Reshaping a minibinder's interface with the chaperone FliS

The surface that the binder covers on FliS, a flagellar secretion chaperone from Piscirickettsiaceae, is formed by neighbouring helices and the stretch of chain leading to the C terminus. It mixes aliphatic and aromatic side chains with charged and polar ones. The binder is a small helical protein of 70 residues. All structures here are computed, and the effects on binding are estimates that no experiment has tested.

The target sequence is: MGYAMQKQAQQYQNHFLETSVSEATPYKLVALLYENGIKHMKLMRLMIERKQIAAKTEQANRVTSILYGLKAGLDMELGGDVAANLDALYNYIIKQVLTASLNNDLVVLDEALGLLQDLQEAWSLMPESYQRLTAAEIKARQQVK

The starting binder sequence is: MSPSELSSRPDRLIFAAIYAMVALSAAQGGRFAMTEEEFREFVRKVEERTGEKPSEEMLRELRRMVFGER

The two are predicted to dock like this:
């Protein structure tokens, strides 16, 4: 039976997101949310261009669900100015996505897309050593000071 | 107060990343913990990506947020 990754490589490729999310580091979880939010905004953009109203609305709903998930992780656990600022940025992105959906406005959508891409780009610059940290390892660093 | 309010692209990227890191770290019961070497590597990667250096003001603010007020 080789490693689970080798034997299940075909299943892994077909169901990558489910396996990756269940085993993901804290870094990877956020990275996947950004990646999927961007994907659905790009699909939303395409659906507006094609005048596919129902499909556009479905994509907008997926984007906002992802952003609400990011917000839920912030508001309950942080407090303080940093959490408030990031929450406000996520709220702004949600507002712009909903406005773009209501008005079929690609300019507003592209602004929202750019903001989320900035977050993703910045996140991707984390050093590889940090990207591999587990939640327990991050917590251990906080206790050493 | 958002990353989009910062004047330069490297400053904006650093601020966005640190906000996300602080949020994630606080969700796990404490402030963000990054080593000095990791901090320098992150800043270097931002410089490489943008072709510009972050301002000294932004770096000082980021250090305060990442390493605390001490």
């Amino acid at each position: 039976m080789g490693y689970a990754m080798q034997k299940q490589a075909q299943q892994y490729q077909n169901h990558f997101l489910e396996t990756s999310v269940s085993e993901a580091t804290p870094y990877k979880l956020v990275a996947l949310l950004y990646e999927n939010g961007i994907k659905h905004m790009k699909l939303m953009r395409l659906m507006i261009e094609r005048k596919q109203i129902a499909a556009k609305t479905e994509q907008a709903n997926r984007v906002t669900s992802i952003l609400y998930g990011l917000k839920a992780g912030l508001d309950m656990e942080l407090g303080g100015d940093v959490a408030a600022n990031l929450d406000a940025l996520y709220n702004y992105i949600i507002k712009q996505v909903l406005t773009a959906s209501l008005n079929n406005d690609l300019v507003v959508l592209d602004e929202a897309l750019g903001l989320l891409q900035d977050l993703q780009e910045a996140w991707s610059l984390m050093p590889e050593s940090y990207q591999r940290l587990t939640a327990a390892e991050i917590k251990a660093r906080q206790q050493v000071k | 107060m958002s990353p989009s309010e910062l004047s330069s692209r490297p400053d904006r990227l650093i601020f966005a990343a640190i906000y996300a890191m602080v949020a994630l770290s606080a969700a796990q019961g404490g402030r963000f913990a990054m080593t000095e070497e990791e901090f320098r590597e992150f800043v270097r990667k931002v410089e490489e990506r943008t072709g510009e250096k972050p301002s000294e003001e932004m770096l000082r603010e980021l250090r305060r947020m990442v390493f605390g007020e001490r």

Each step applies several mutations together to the working design, the best binder so far, so an outcome belongs to the whole set. Mutations are always in the binder. Residues numbered above 70 belong to the target, and lower numbers belong to the binder unless marked as the target's.

Step 1 changes Leu13 to Lys, Gln28 to Met and Glu41 to His. Leu13, in the binder's first helix, lies against target Glu121 and Ala122, loop residue Gln28 against Ala135, and Glu41, in the second helix, against Pro127. Put simply, these mutations are predicted to make the binder stick less tightly. The variant cannot be placed reliably, so its contacts are unknown, though a charge may suit the packed position 13 poorly.

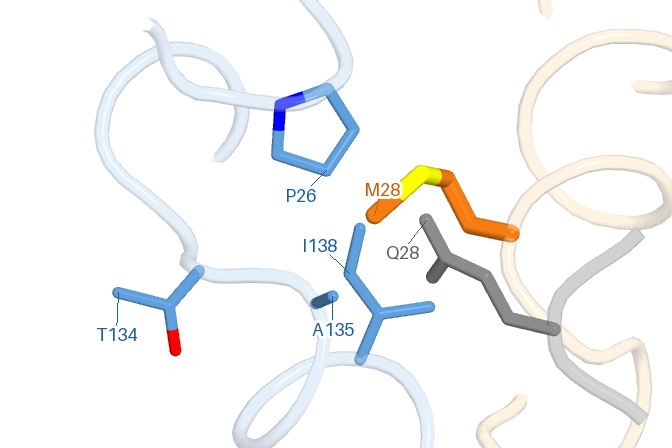
Gln28 to Met is overlaid on the earlier pose near target Pro26, Ala135 and Ile138, with the old side chain gray, the new one orange and target residues blue. The close-ups each come from a single predicted structure, whose polar contacts are dashed; the text counts only contacts that most of the models share.

Step 2 changes Ala17 to Ser, Gly30 to Glu, Phe32 to Pro and Arg49 to Lys. Ala17 touches target Ala122, Gly30 makes a backbone hydrogen bond to Gln142, Phe32 meets Tyr130, and Arg49 forms a salt bridge with Glu121. The computed call is that binding is down. No dependable complex emerges, but removing a glycine and adding a proline may distort the binder's loop.

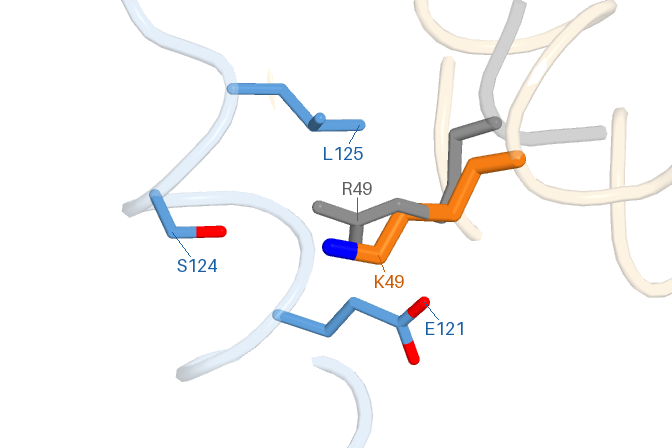
Arg49 to Lys is shown beside target Glu121, Ser124 and Leu125.

Step 3 changes Ala33 to Gly, Glu41 to Gln, Lys45 to Glu and Arg49 to Glu. Ala33 adjoins target Arg141 and Gln142, while the others line up along Pro127, Leu125 and Glu121. The expectation is that this set weakens binding. The bound arrangement is uncertain, although an acid at position 49 would plausibly repel Glu121.

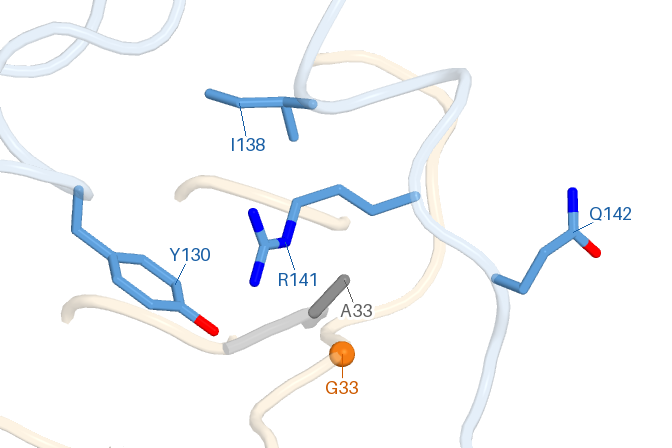
Ala33 to Gly is shown with target Tyr130, Ile138, Arg141 and Gln142.

Step 4 changes Pro3 to Ser, Leu13 to Val, Ser25 to Ala and Glu38 to Arg. Pro3 rests on target Leu89 and Leu13 on Glu121 and Ala122, while the Ser25 backbone bonds to Gln142 and Glu38 pairs with Arg141. If these mutations are made, the binder is expected to bind worse. Its position is unresolved, leaving lost packing and repulsion from Arg141 as conjectures.

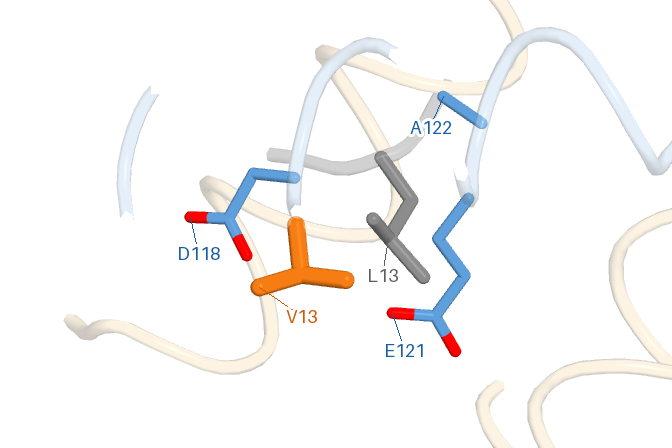
Leu13 to Val is overlaid on the earlier pose beside target Asp118, Glu121 and Ala122.

Step 5 changes Ala20 to Arg, Ala27 to Gly, Gly29 to Arg and Glu41 to Asn. Ala20 faces target Trp123, Ala27 and Gly29 graze Gly73 and Gln142 respectively, and Glu41 touches Pro127. In short, the binder is predicted to hold less tightly. The model offers no trustworthy contacts, but burying arginine in the largely nonpolar surroundings of Trp123 is probably costly.

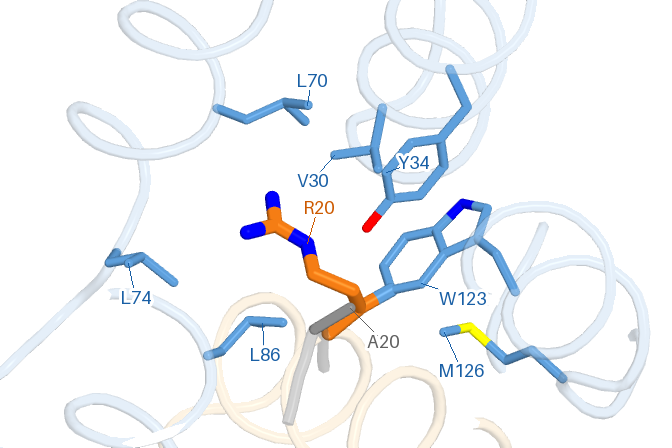
Ala20 to Arg is shown among target Tyr34, Leu74, Leu86 and Trp123.

Step 6, still from the starting sequence, changes Ala16 to Leu, Ala17 to Ser, Ala20 to Thr and Ala33 to Leu. The first three alanines touch target Leu119, Ala122 and Trp123 respectively, and Ala33 adjoins Arg141 and Gln142. Here the prediction is that binding is up, and the variant becomes the working design. Leu16 spans Asp118, Leu119 and Ala122, Ser17 hydrogen bonds to the Ala122 backbone, and Thr20 stays on Trp123. Leu33 keeps the backbone bond to Arg141 and reaches Gln143. Fuller packing along the first helix may outweigh the contacts lost elsewhere, including that of Tyr19 with target Leu86.

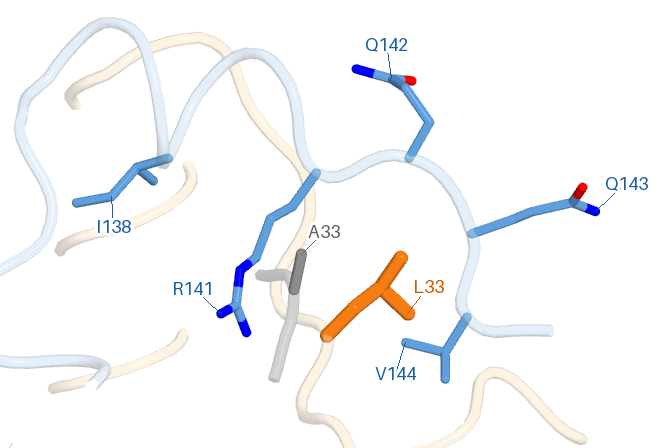
Ala33 to Leu is shown beside target Arg141, Gln142 and Gln143.

Step 7 changes Ser17 to Leu and Thr20 to Tyr, replacing the residues that bond to target Ala122 and touch Trp123. The estimate is that the pair greatly weakens binding, and no reliable placement is found. Leucine cannot make serine's side-chain hydrogen bond, and tyrosine may bury an unpaired hydroxyl, but the two effects cannot be separated.

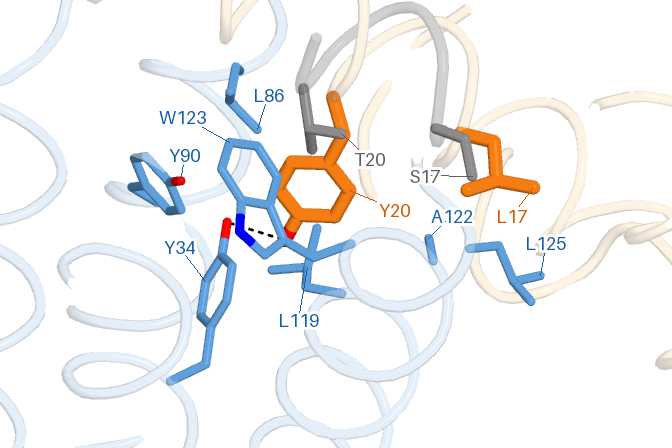
Thr20 to Tyr and Ser17 to Leu are shown among target Tyr34, Leu119, Ala122 and Trp123.

Step 8 changes Ala27 to Asn and Glu38 to Leu. Ala27 only brushes target Gly73 and Asp75, whereas Glu38, in the second helix, touches Pro127, hydrogen bonds to Ser129 and pairs with Arg141. With these mutations the binder is predicted to bind better, and both are carried forward. Asn27 has no lasting contact, but Leu38 lies against Pro127 and Tyr130, and binder Met21 also reaches Tyr130. Covering these rings with nonpolar side chains may be worth more than polar bonds that compete with water.

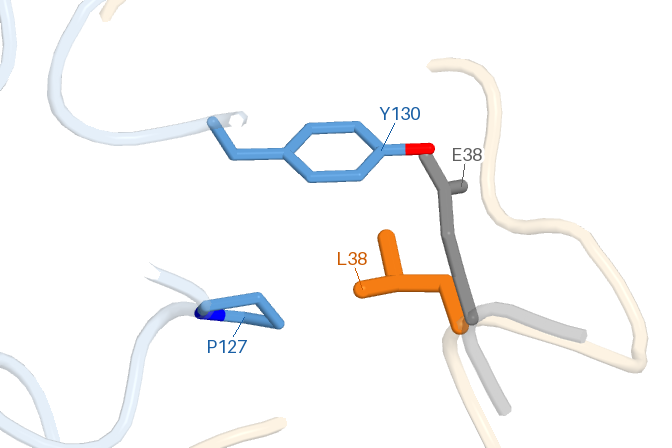
Glu38 to Leu is shown near target Pro127 and Tyr130, with the old binder overlaid on the new pose.

Step 9 changes Met21 to Arg, Leu33 to Ile and Phe42 to Val. Met21 touches target Met126 and Tyr130, Leu33 touches Gln142, and Phe42 covers Leu125, Met126 and Pro127. Put simply, the modelled binder sticks far less tightly. Arg21 keeps Met126 and bonds to the Leu125 backbone but leaves Tyr130, while Ile33 and Val42 make no stable contact. The new hydrogen bond probably cannot repay the lost nonpolar packing.

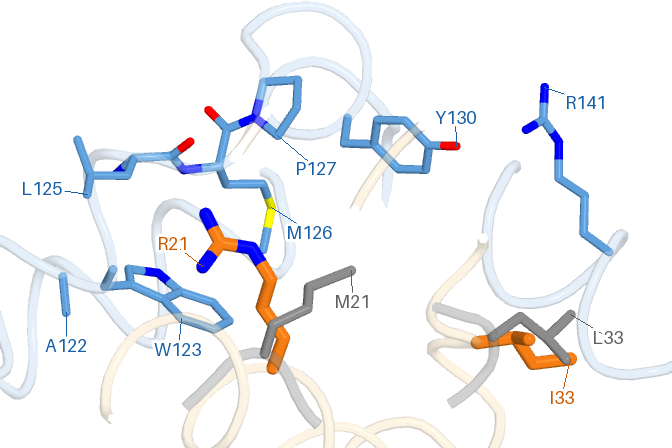
Met21 to Arg and Leu33 to Ile are shown with target Leu125, Met126, Tyr130 and Arg141.

Step 10 changes Arg12 to Tyr, Leu24 to Arg and Gln28 to Tyr. Arg12 forms a salt bridge with target Asp118, Leu24 nestles among target Val30, Leu74, Leu86 and Trp123, and Gln28 makes only glancing contacts. The computed call is that binding is sharply down. The geometry is uncertain, but removing a charge pair while putting a charge into a hydrophobic hollow is a plausible cause.

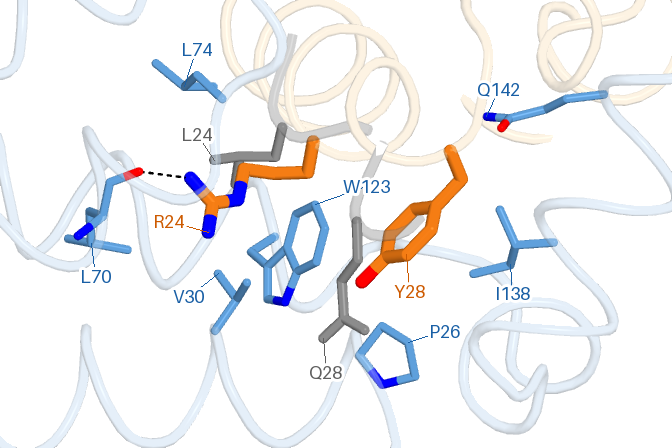
Leu24 to Arg and Gln28 to Tyr are shown among target Pro26, Val30, Leu74 and Trp123.

Step 11 changes Pro3 to Ile, Arg9 to Asn, Leu33 to Thr and Arg49 to Lys. Pro3 grazes target Leu89, Leu33 touches Gln142, and both arginines pair with Glu121. The expectation is that this set weakens binding substantially. Ile3 settles on Leu89 and the Thr33 backbone bonds to Gln142, but Asn9 disengages and Lys49 touches Glu121 without a salt bridge. Losing the charge pairs with Glu121 is the likeliest explanation.

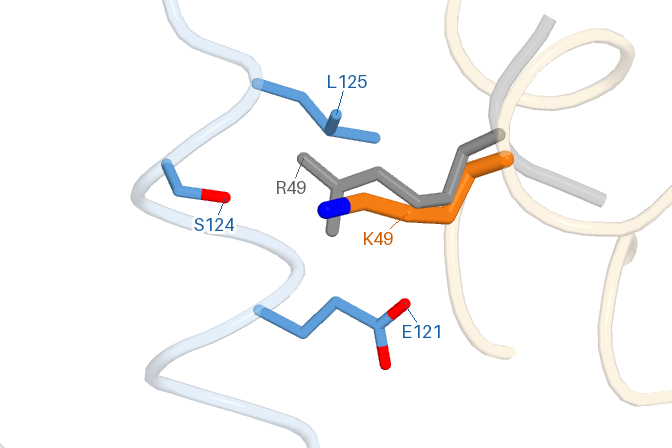
Arg49 to Lys is shown against target Glu121, Ser124 and Leu125.

Step 12 changes Leu13 to Ile, Thr20 to Phe and Ser25 to Phe, all in the first helix. Leu13 touches target Glu121, Ala122 and Leu125, Thr20 touches Leu86 and Trp123, and Ser25 scarcely reaches Asp75. If these mutations are made, the binder is expected to bind better, and this variant becomes the working design. Phe20 fits among target Tyr34, Leu86, Leu119, Ala122 and Trp123, and Phe25 among Met126, Tyr130, Leu133 and Ile138. The binder shifts, with Ile13 reaching Asp118 and Arg9 trading Glu121 for Asp118. The rings probably fill hydrophobic space that the small polar residues leave empty.

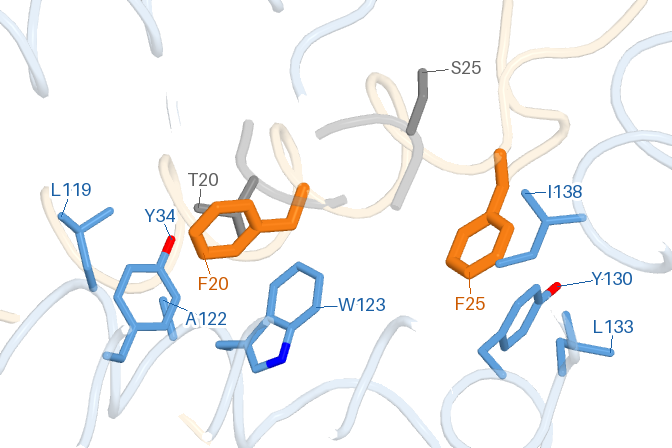
Thr20 to Phe and Ser25 to Phe are shown among target Tyr34, Trp123, Tyr130 and Ile138.

Step 13 changes Phe20 to Ala, Ala23 to Leu, Phe25 to Ser and Gln28 to Arg. The phenylalanines occupy the sites just described, Ala23 skims target Val82 and Leu86, and Gln28 touches Val144 and shares a backbone hydrogen bond with Gln142. In short, the binder is predicted to hold much less tightly. It has no convincing placement, consistent with the removal of aromatic anchors, although the other mutations may contribute.

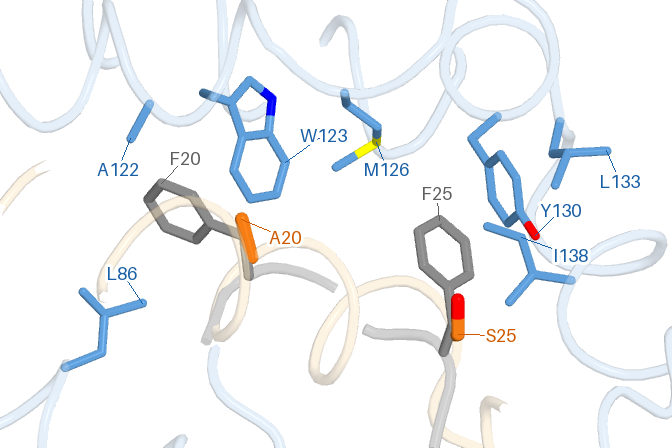
Phe20 to Ala and Phe25 to Ser are shown with target Leu86, Trp123, Tyr130 and Ile138.

Step 14 changes Ala26 to Gly and Pro54 to Ile, both in loops. Ala26 lightly touches target Arg141 and Gln142, and Pro54 has no persistent partner on the target. Here the prediction is that binding is markedly down. Neither new residue engages the target, yet Gln28 loses its bond to Gln142, Phe32 leaves Tyr130, and Arg49 loses its packing against Glu121. Direct contacts do not explain the result, which may reflect more flexible loops.

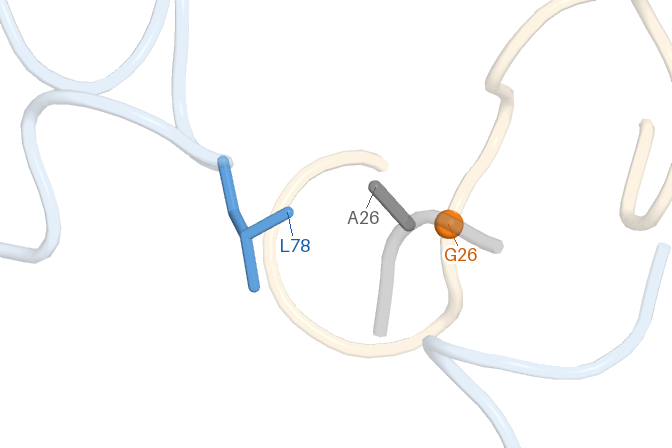
Ala26 to Gly is shown near target Leu78.

Step 15 changes Met1 to Thr, Pro3 to Met and Tyr19 to Asp. Met1 grazes target Asn85, Pro3 rests on Leu89 and Tyr92, and Tyr19 lies across Val82 and Asn85, hydrogen bonding to the latter. The estimate is that these mutations greatly weaken binding. Thr1 has no stable contact, Met3 keeps only Leu89, and Asp19 keeps only Val82. Aspartate is probably too short and too polar to replace tyrosine's ring and hydroxyl.

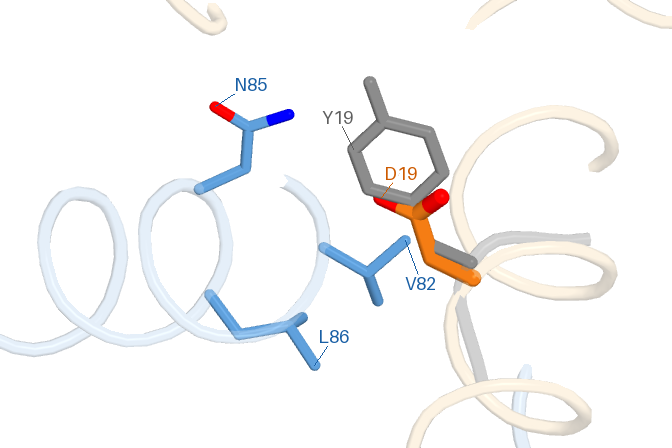
Tyr19 to Asp is shown beside target Val82, Asn85 and Leu86.

Step 16 changes Phe20 to Met, Leu24 to Tyr, Ala26 to Gln and Gln28 to Trp. Phe20 and Leu24 both touch target Trp123, Leu24 and Gln28 make backbone bonds to Gln142, and Ala26 brushes that same residue. With these mutations the binder is predicted to bind worse. In a shifted pose, Tyr24 and Trp28 reach target Pro26 and Ile138, while Gln26 makes only light contact. Met20, however, lacks the ring's contacts with Leu86 and Ala122, and the bonds to Gln142 disappear. The added bulk apparently does not compensate.

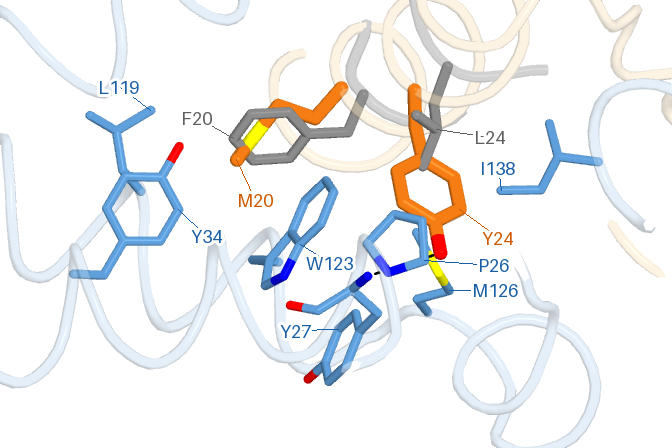
Leu24 to Tyr and Phe20 to Met are shown among target Pro26, Tyr27, Tyr34 and Trp123.

Step 17 changes Pro10 to Ala, Leu38 to Glu and Arg49 to Lys. Pro10 has no regular target contact, Leu38 now only grazes Pro127, and Arg49 touches Leu125, pairs with Glu121 and hydrogen bonds to Ser124. The computed call is that binding is steeply down. The binder shifts, Ala10 and Glu38 make no stable contact, and Lys49 retains the packing but neither polar bond. Lysine may lack the reach and bonding geometry of arginine's guanidinium group.

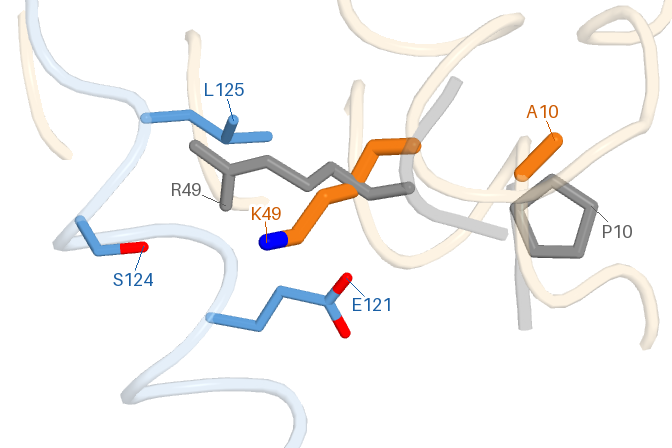
Arg49 to Lys and Pro10 to Ala are shown with target Glu121, Ser124 and Leu125.

Step 18 changes Ala23 to Leu and Leu38 to Glu. Ala23 skims target Val82 and Leu86, and Leu38 grazes Pro127. The expectation is that the pair weakens binding greatly. Leu23 meets Val82 and Ala83 and Glu38 brushes Tyr130, but Leu24 and Gln28 lose their bonds to Gln142, and Phe25 leaves Met126. Leucine may wedge the helix out of place, or glutamate may sit poorly beside the target's rings.

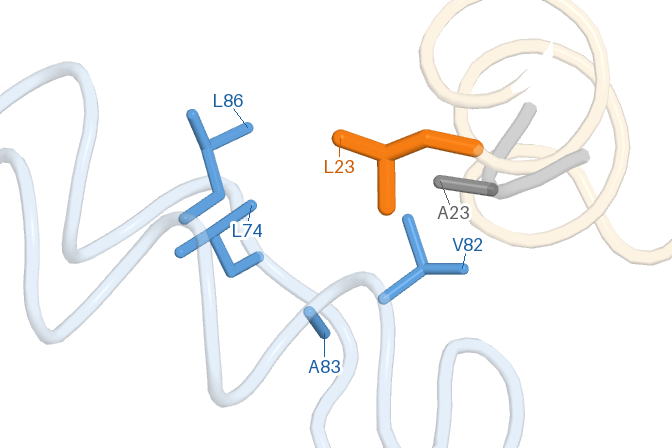
Ala23 to Leu is shown among target Leu74, Val82, Ala83 and Leu86.

The best design is therefore that of step 12, which accumulates the mutations of steps 6, 8 and 12, with Phe superseding Thr at position 20. It is predicted to bind far better than the start, and its interface is modelled with confidence.

Its sequence is: MSPSELSSRPDRIIFLSIYFMVALFANQGGRFLMTEELFREFVRKVEERTGEKPSEEMLRELRRMVFGER

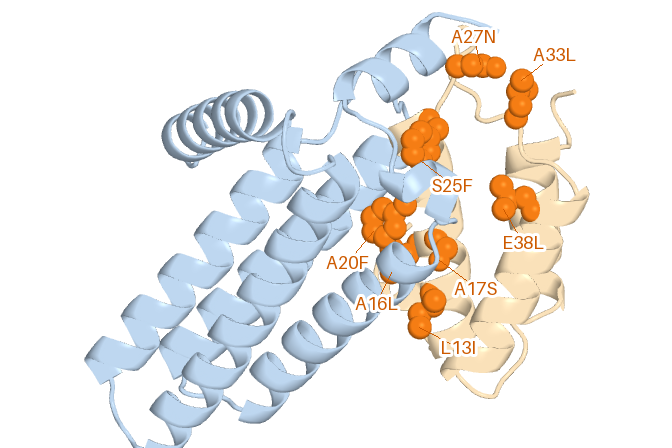
The whole final complex is shown with the target pale blue, the binder pale orange and the side chains that differ from the start as orange spheres.

The predictions favor a binder whose first helix fills the nonpolar surface of FliS. Phe20 sits beside target Trp123 and Phe25 beside Tyr130, supported by hydrophobic Ile13, Leu16, Met21, Val22 and Leu24, while Pro3, Phe32 and Phe42 extend the cover. Around this core, they favor arginines at positions 9 and 12 for target Asp118 and at 49 for Glu121 and Ser124, tyrosine at 19 for Asn85, and a small hydrogen bond donor at 17. The backbone at positions 24 and 28 is best left able to bond to Gln142, and leucine fares better than a charged residue at 38.

The predictions disfavor sets that put charges at binder positions 13, 19, 20, 21 or 24, shrink the aromatic residues, replace Arg49 even with lysine, enlarge Ala23 or risk loosening the loops. Because no mutation is tested alone, each of these preferences is an inference from combinations.